The binder covered a surface of the target, a DUF1934 domain-containing protein from Mycoplasma, that consisted mostly of β-strands with loops at their edges. Every structure and binding effect described here was computed, and none was measured.

Target sequence: MSKKITFVSNINHNGDTQEISFEAAVEITTYEGFTVYEFKEPNMNVMNRIEIAPEYANIFAGPSTINLELNKTIAIQYETPQGILLLDSYLEEMDCTDENNVKFQYTLSQQDQIVGRYNITLKIEG

Starting binder sequence: QRRKFSPETLKILRRLLKENIGDFKRFQKRVKEVFKNKEEAIDLISYVAYYIGFGGYGKLLEQ

This is the structural model for those sequences.
Amino acid sequence: MSKKITFVSNINHNGDTQEISFEAAVEITTYEGFTVYEFKEPNMNVMNRIEIAPEYANIFAGPSTINLELNKTIAIQYETPQGILLLDSYLEEMDCTDENNVKFQYTLSQQDQIVGRYNITLKIEG
Amino acid sequence: QRRKFSPETLKILRRLLKENIGDFKRFQKRVKEVFKNKEEAIDLISYVAYYIGFGGYGKLLEQ
Repeated sequence: MSKKITFVSNINHNGDTQEISFEAAVEITTYEGFTVYEFKEPNMNVMNRIEIAPEYANIFAGPSTINLELNKTIAIQYETPQGILLLDSYLEEMDCTDENNVKFQYTLSQQDQIVGRYNITLKIEG
Repeated sequence: QRRKFSPETLKILRRLLKENIGDFKRFQKRVKEVFKNKEEAIDLISYVAYYIGFGGYGKLLEQ
């Protein structure tokens, strides 16, 4: 019996909020203290791997990697087919006490310019 | 829940992304200059921000 993830992302940019959500089949494993969620993002058809721990998260989507540490600015090299974007990540909040209902909030910025503030909910059913 | 953009709009957006790769501030300024409807410009910027934040940015740039 396969599990389903409901992914909700609320993005705040200059006071405007946009919500993107989807459902997908998900595989859940454990690796080195992370709970690992693997699923295909249906809009871009890109495999996603999200690794969740109390003070850390890693988001792998296609060639791109976003590393997050709670209350710490991390310089990341965001790979694209056209080159590498230099971004700063900051994990503001993480609630992973229930692995079936994970909530976390982070920002991405470039040279002090906020790209976006992301509020993510992962809800598992199955 | 997802706003649809015309192929012509997306073509312009991709061009602006490529011209301003690595400079999100300049990208935002250019989108607001090119798209006269402020609501549309904000929606386009938010659309790009989603794909940057969740790893679809490279796919968004592909033809």

In the starting design, the binder's third helix lay against the strands, with Tyr50 and Phe54 among largely hydrophobic target side chains. Its second helix met the target's His13, Gln113 and Val115, and its fourth reached Met44, Tyr78 and Thr80. Each mutant was made from, and compared with, the best design so far.

Asparagine in place of Gln1, with aspartate in place of Gln28, was predicted to be tolerated. The N-terminal residue lost its hydrogen bond to the target's Ser21, while Asp28, in the second helix, preserved the one to the target's His13. Neither replacement was kept.

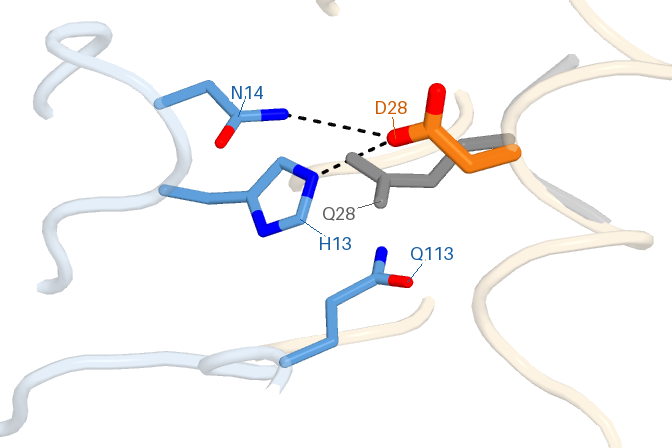
Aspartate (orange) in place of Gln28 (gray), with the target's His13, Asn14 and Gln113 (blue). Each close-up shows one of several predicted models, with close polar atoms joined by dashes; the discussion ignores those that don't recur across predictions.

Glutamine in place of Arg2 left predicted affinity essentially unchanged and was not adopted. Arginine had no stable contact from this terminal loop, and glutamine only grazed the target's Asn43, so there was apparently little to gain or lose.

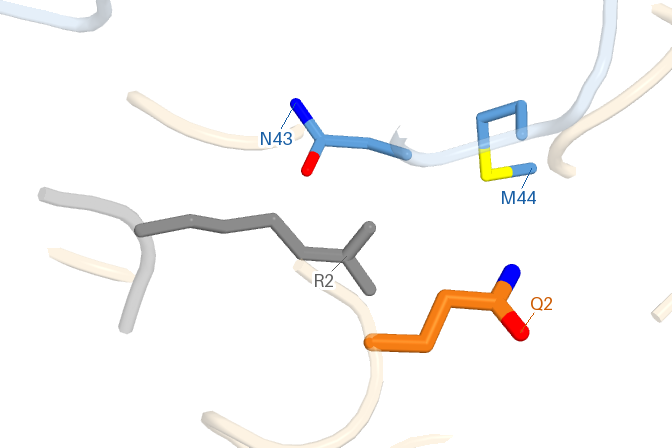
Glutamine in place of Arg2 near the target's Asn43 and Met44, with the earlier binder superposed on the new pose.

Histidine in place of Tyr57 was computed to be unfavorable. From the fourth helix, tyrosine had rested against the target's Tyr78, Thr80 and Leu85, whereas the mutant could not be placed reliably. The smaller, more polar ring may have covered this patch less well, and tyrosine stayed.

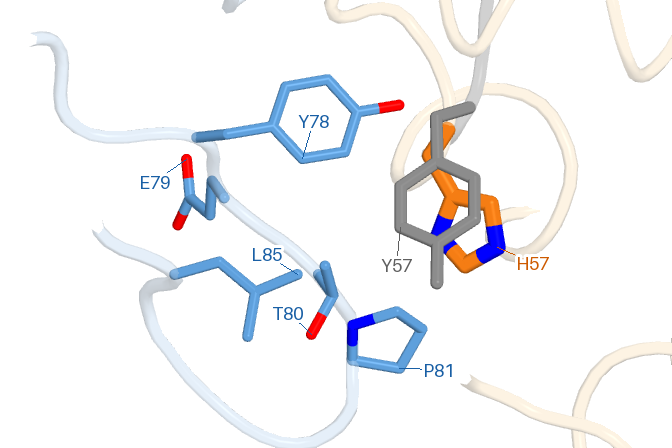
Histidine in place of Tyr57, with the target's Tyr78, Thr80 and Leu85.

Glutamate in place of Gly58, also in the fourth helix, was computed to be neutral and was set aside. Glycine had scarcely reached the target's Pro81, while glutamate lay against both Pro63 and Pro81. The binder's Gly55, however, lost a backbone hydrogen bond to the target's Tyr78, perhaps offsetting the added packing.

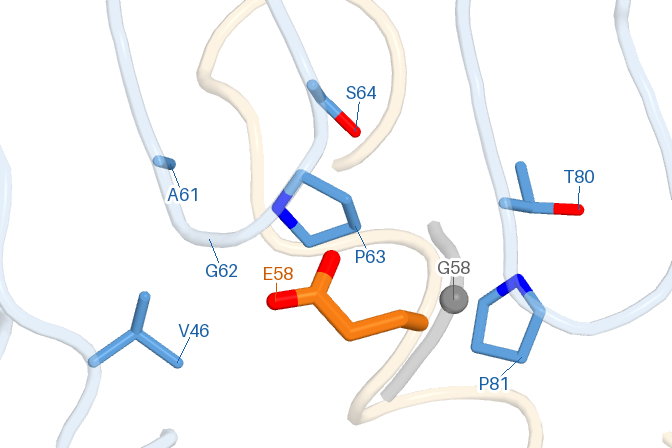
Glutamate in place of Gly58, with the target's Pro63, Thr80 and Pro81.

Aspartate in place of Gly58 made no appreciable difference to predicted affinity, and the starting design remained the reference. It met the same target prolines at the cost of the same hydrogen bond, and the binder's Leu61 also left the target's Gln82.

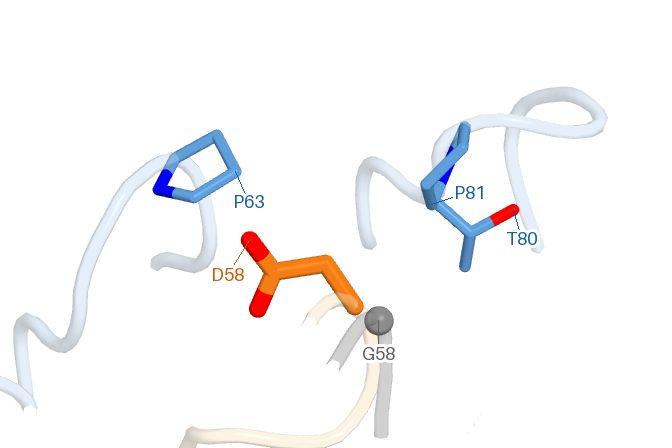
Aspartate in place of Gly58, with the target's Pro63, Thr80 and Pro81.

Tryptophan in place of Phe24, with valine in place of Ile52, gave a predicted loss, and the pair was dropped. Both original residues, in the second and third helices respectively, had packed against the target's Val115, and their backbones had bonded to its Gln110 and Tyr78. The mutant had no dependable pose, so crowding by the larger ring could not be distinguished from a gap left by valine.

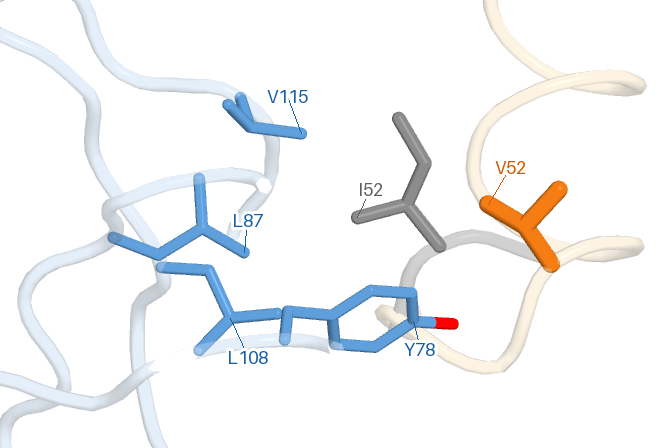
Valine in place of Ile52, superposed on the earlier pose, with the target's Tyr78, Leu87, Leu108 and Val115.

Asparagine in place of Asp23 was predicted to be tolerated but was not retained. Either loop residue merely brushed the target's Gln110, suggesting that the charge mattered little.

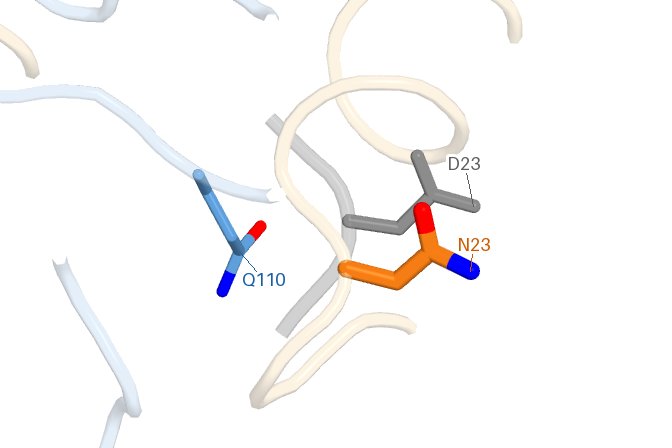
Asparagine in place of Asp23, beside the target's Gln110.

With arginine in place of Lys59, predicted affinity held steady. This fourth-helix residue still lay along the target's Met44 and Val46 and added hydrogen bonds to the backbone of Met44 and Asn45. Such bonds may only have replaced ones to water, and lysine was kept.

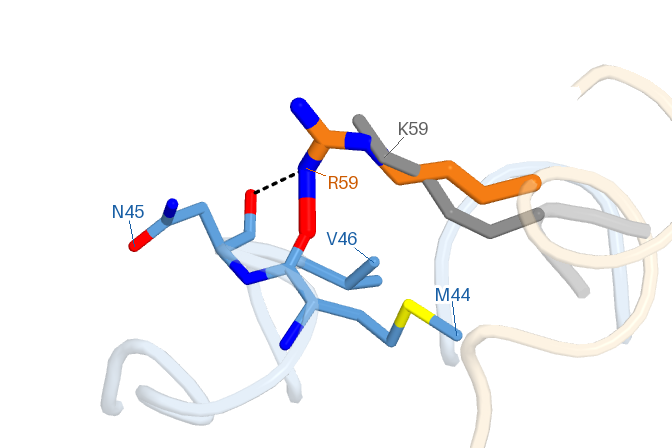
Arginine in place of Lys59, with the target's Met44, Asn45 and Val46.

Histidine in place of Phe24, with valine in place of Phe54, was computed to be about neutral and was not carried forward. His24 kept the contacts with the target's Gln110 and Val115 but not His13. Val54 only skimmed the target's Phe7 and Ile59, where phenylalanine had packed, and the binder's Gly22 lost its bond to the target's Gln110. The contacts did not explain why these losses cost so little.

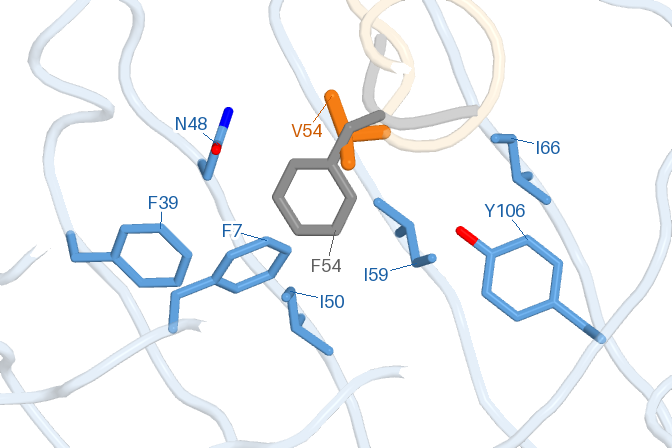
Valine in place of Phe54, with target residues including Phe7, Ile59 and Tyr106.

Lysine in place of Ile42, with aspartate in place of Gly58, increased predicted affinity, and this mutant became the best design so far. In the third helix, isoleucine had packed against the target's Asp16; lysine made only slight contact but brought a complementary charge nearby. Asp58 again met the target's Pro63 and Pro81 at the expense of the Gly55 bond, while the binder's Phe54 and Leu61 gained the target's Tyr118 and Thr80, respectively. Since Asp58 alone had been neutral, the gain probably involved Lys42, by itself or through the combination.

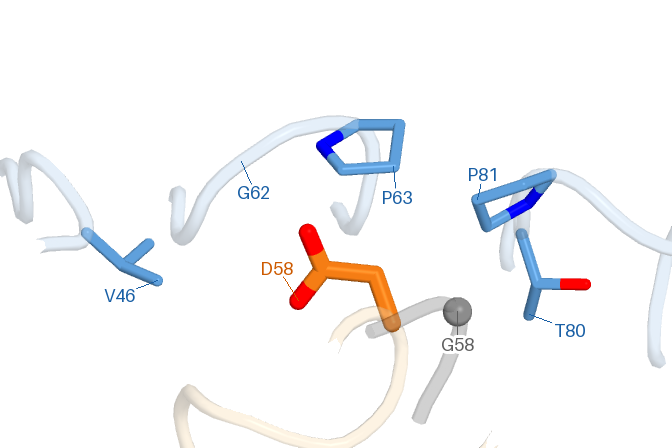
Aspartate in place of Gly58, with the target's Val46, Pro63, Thr80 and Pro81.

Phenylalanine in place of Tyr50 was predicted to be damaging and was discarded. The ring kept the target's Ile11 and Ile20 and added Phe7 and Ser9, so lost packing was no explanation. The missing hydroxyl might have mattered: Tyr50 had bonded to the target's Glu41 in the starting design, although that bond was not evident in the immediate parent.

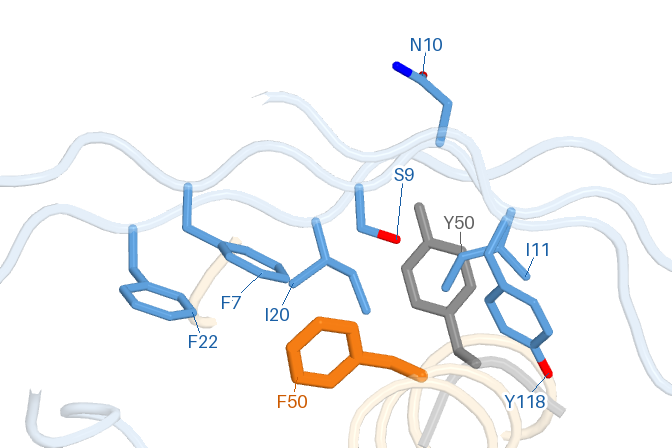
Phenylalanine in place of Tyr50, with the target's Phe7, Ser9, Ile11 and Ile20.

Leucine in place of Gly22 was computed to be favorable and was carried forward. This residue, in the loop before the second helix, retained its backbone hydrogen bond to the target's Gln110 and now also packed against Gln82, Gly83 and Leu85. The nonpolar side chain plausibly covered surface that glycine had left open. The binder's Tyr57 gained packing with the target's Pro81 and a hydrogen bond to its Gln82, although the recently acquired contacts of Phe54 and Leu61 disappeared.

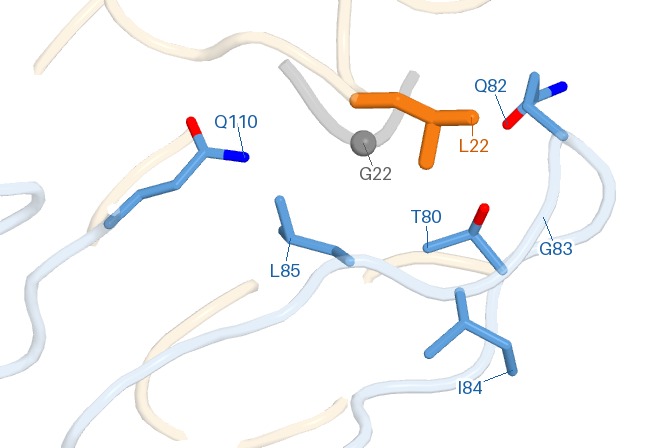
Leucine in place of Gly22, with the target's Gln82, Gly83, Leu85 and Gln110.

Leucine in place of Lys18, with phenylalanine in place of Tyr47, decreased predicted affinity, and neither was kept. Position 18, in the first helix, moved from the target's Gln82 to Pro81, while Phe47, in the third, packed against the target's Asn43 and Met44 where tyrosine had hardly touched. The binder shifted, gaining contacts around the target's Asp16 and Gln18 but pulling Leu22 from its Gln82, Gly83 and Gln110. That disruption may have caused the loss, though it could not be assigned to either replacement.

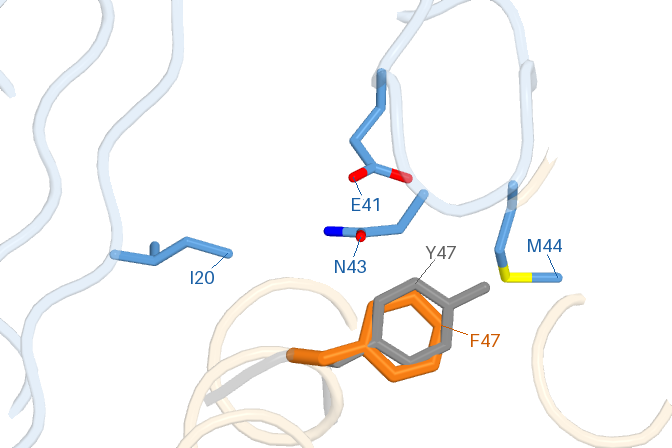
Phenylalanine in place of Tyr47 near the target's Asn43 and Met44, with the earlier binder superposed on the new pose.

Methionine in place of Arg2 produced a predicted gain and entered the best design so far. Arginine had by now settled against the target's Asn43, and methionine reached Ile20 as well. A flexible nonpolar chain probably suited that isoleucine better than either arginine or the glutamine tried earlier. Elsewhere, the binder's Phe54 gained the target's Tyr106 and Tyr118, while Phe24 lost the target's His13.

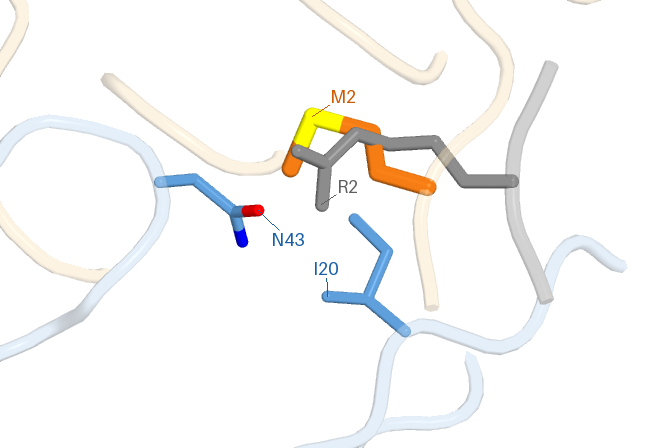
Methionine in place of Arg2, with the target's Ile20 and Asn43.

Phenylalanine in place of Lys25, in the second helix, was predicted to be severely damaging, and lysine stayed. The ring extended the contact with the target's Gln113 to Ile114 and Val115. Meanwhile the binder's Leu22 left the target's Gln82, and Phe54 exchanged the target's Ile59 and Tyr106 for Phe22 and Phe39. The bulky ring may have unsettled the fit, but these changes did not account for the size of the loss.

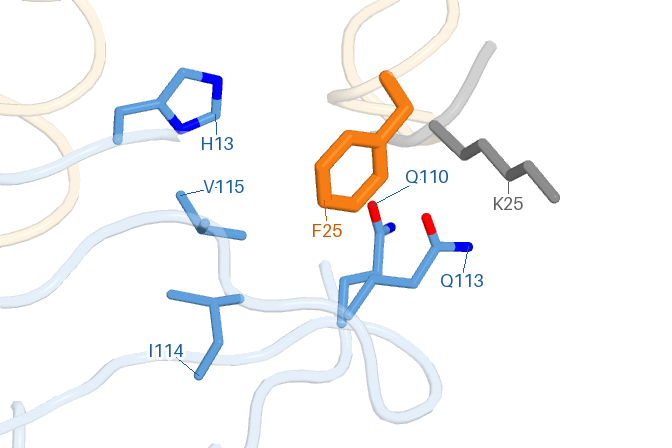
Phenylalanine in place of Lys25, with the target's Gln113, Ile114 and Val115.

Isoleucine in place of Ser46 was predicted to be advantageous and was adopted. From the third helix, serine had touched only the target's Gln18, whereas isoleucine also packed against Ile11, His13 and Asp16, apparently filling spare room over the strands. The binder's Tyr50 gained the target's Ser9, and Phe54 moved from the target's Ile59, Tyr106 and Tyr118 to Phe22 and Phe39. A similar move had accompanied the preceding loss, so it was unlikely to decide either outcome.

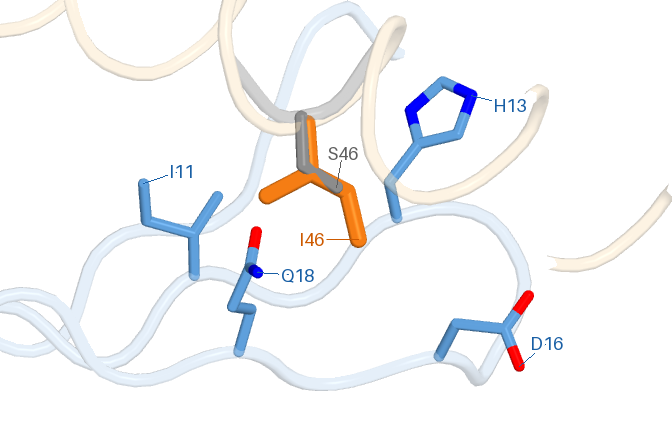
Isoleucine in place of Ser46, with the target's Ile11, His13, Asp16 and Gln18.

With tryptophan in place of Tyr57, predicted affinity decreased sharply, and tyrosine was retained. Tryptophan bonded to the target's Tyr78 and packed along Tyr78, Glu79 and Thr80, but gave up tyrosine's packing with Pro81 and hydrogen bond to Gln82. Despite some gains elsewhere, the binder's Tyr50 also lost the target's Phe7. Taken with the histidine mutant, this suggested a site matched to tyrosine's size and hydroxyl.

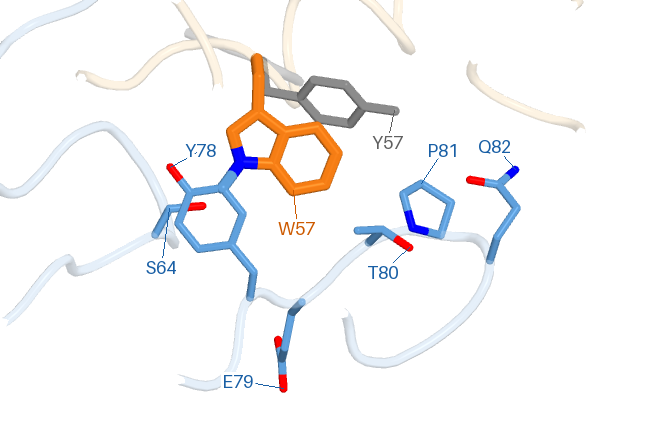
Tryptophan in place of Tyr57, with the target's Tyr78, Thr80, Pro81 and Gln82.

The best design overall carried Met2, Leu22, Lys42, Ile46 and Asp58, and its predicted affinity was far higher than at the start. Its interface was modelled with confidence and included a salt bridge from Lys42 to the target's Asp16 and a hydrogen bond from Tyr50 to the target's Glu41.

Final binder sequence: QMRKFSPETLKILRRLLKENILDFKRFQKRVKEVFKNKEEAKDLIIYVAYYIGFGGYDKLLEQ

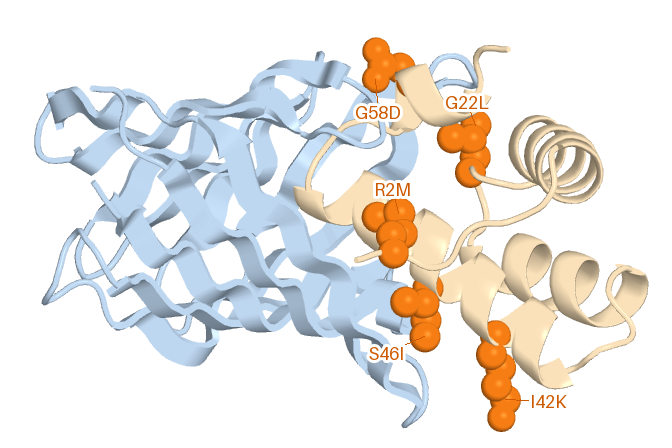
The final complex, with the target in pale blue, the binder in pale orange and the replaced side chains as orange spheres.

For this target, the predictions favored a helix laid along the strands, with backbone hydrogen bonds from binder positions 49 and 51 to 53 reaching the target's Tyr118, Tyr78 and Tyr106. They favored tyrosine at binder positions 50 and 57, and aliphatic side chains at 2, 22 and 46, facing the target's Ile20, Leu85 and Ile11, respectively. Lysine at 42, opposite the target's Asp16, was favored in combination with aspartate at 58. Phe54 occupied a hydrophobic site, although valine was tolerated there in a paired replacement. The predictions argued against an aromatic ring in place of Lys25, removal of the Tyr50 hydroxyl, histidine or tryptophan at 57, and the paired replacements that displaced the binder or left its pose uncertain, however many new contacts a mutant offered.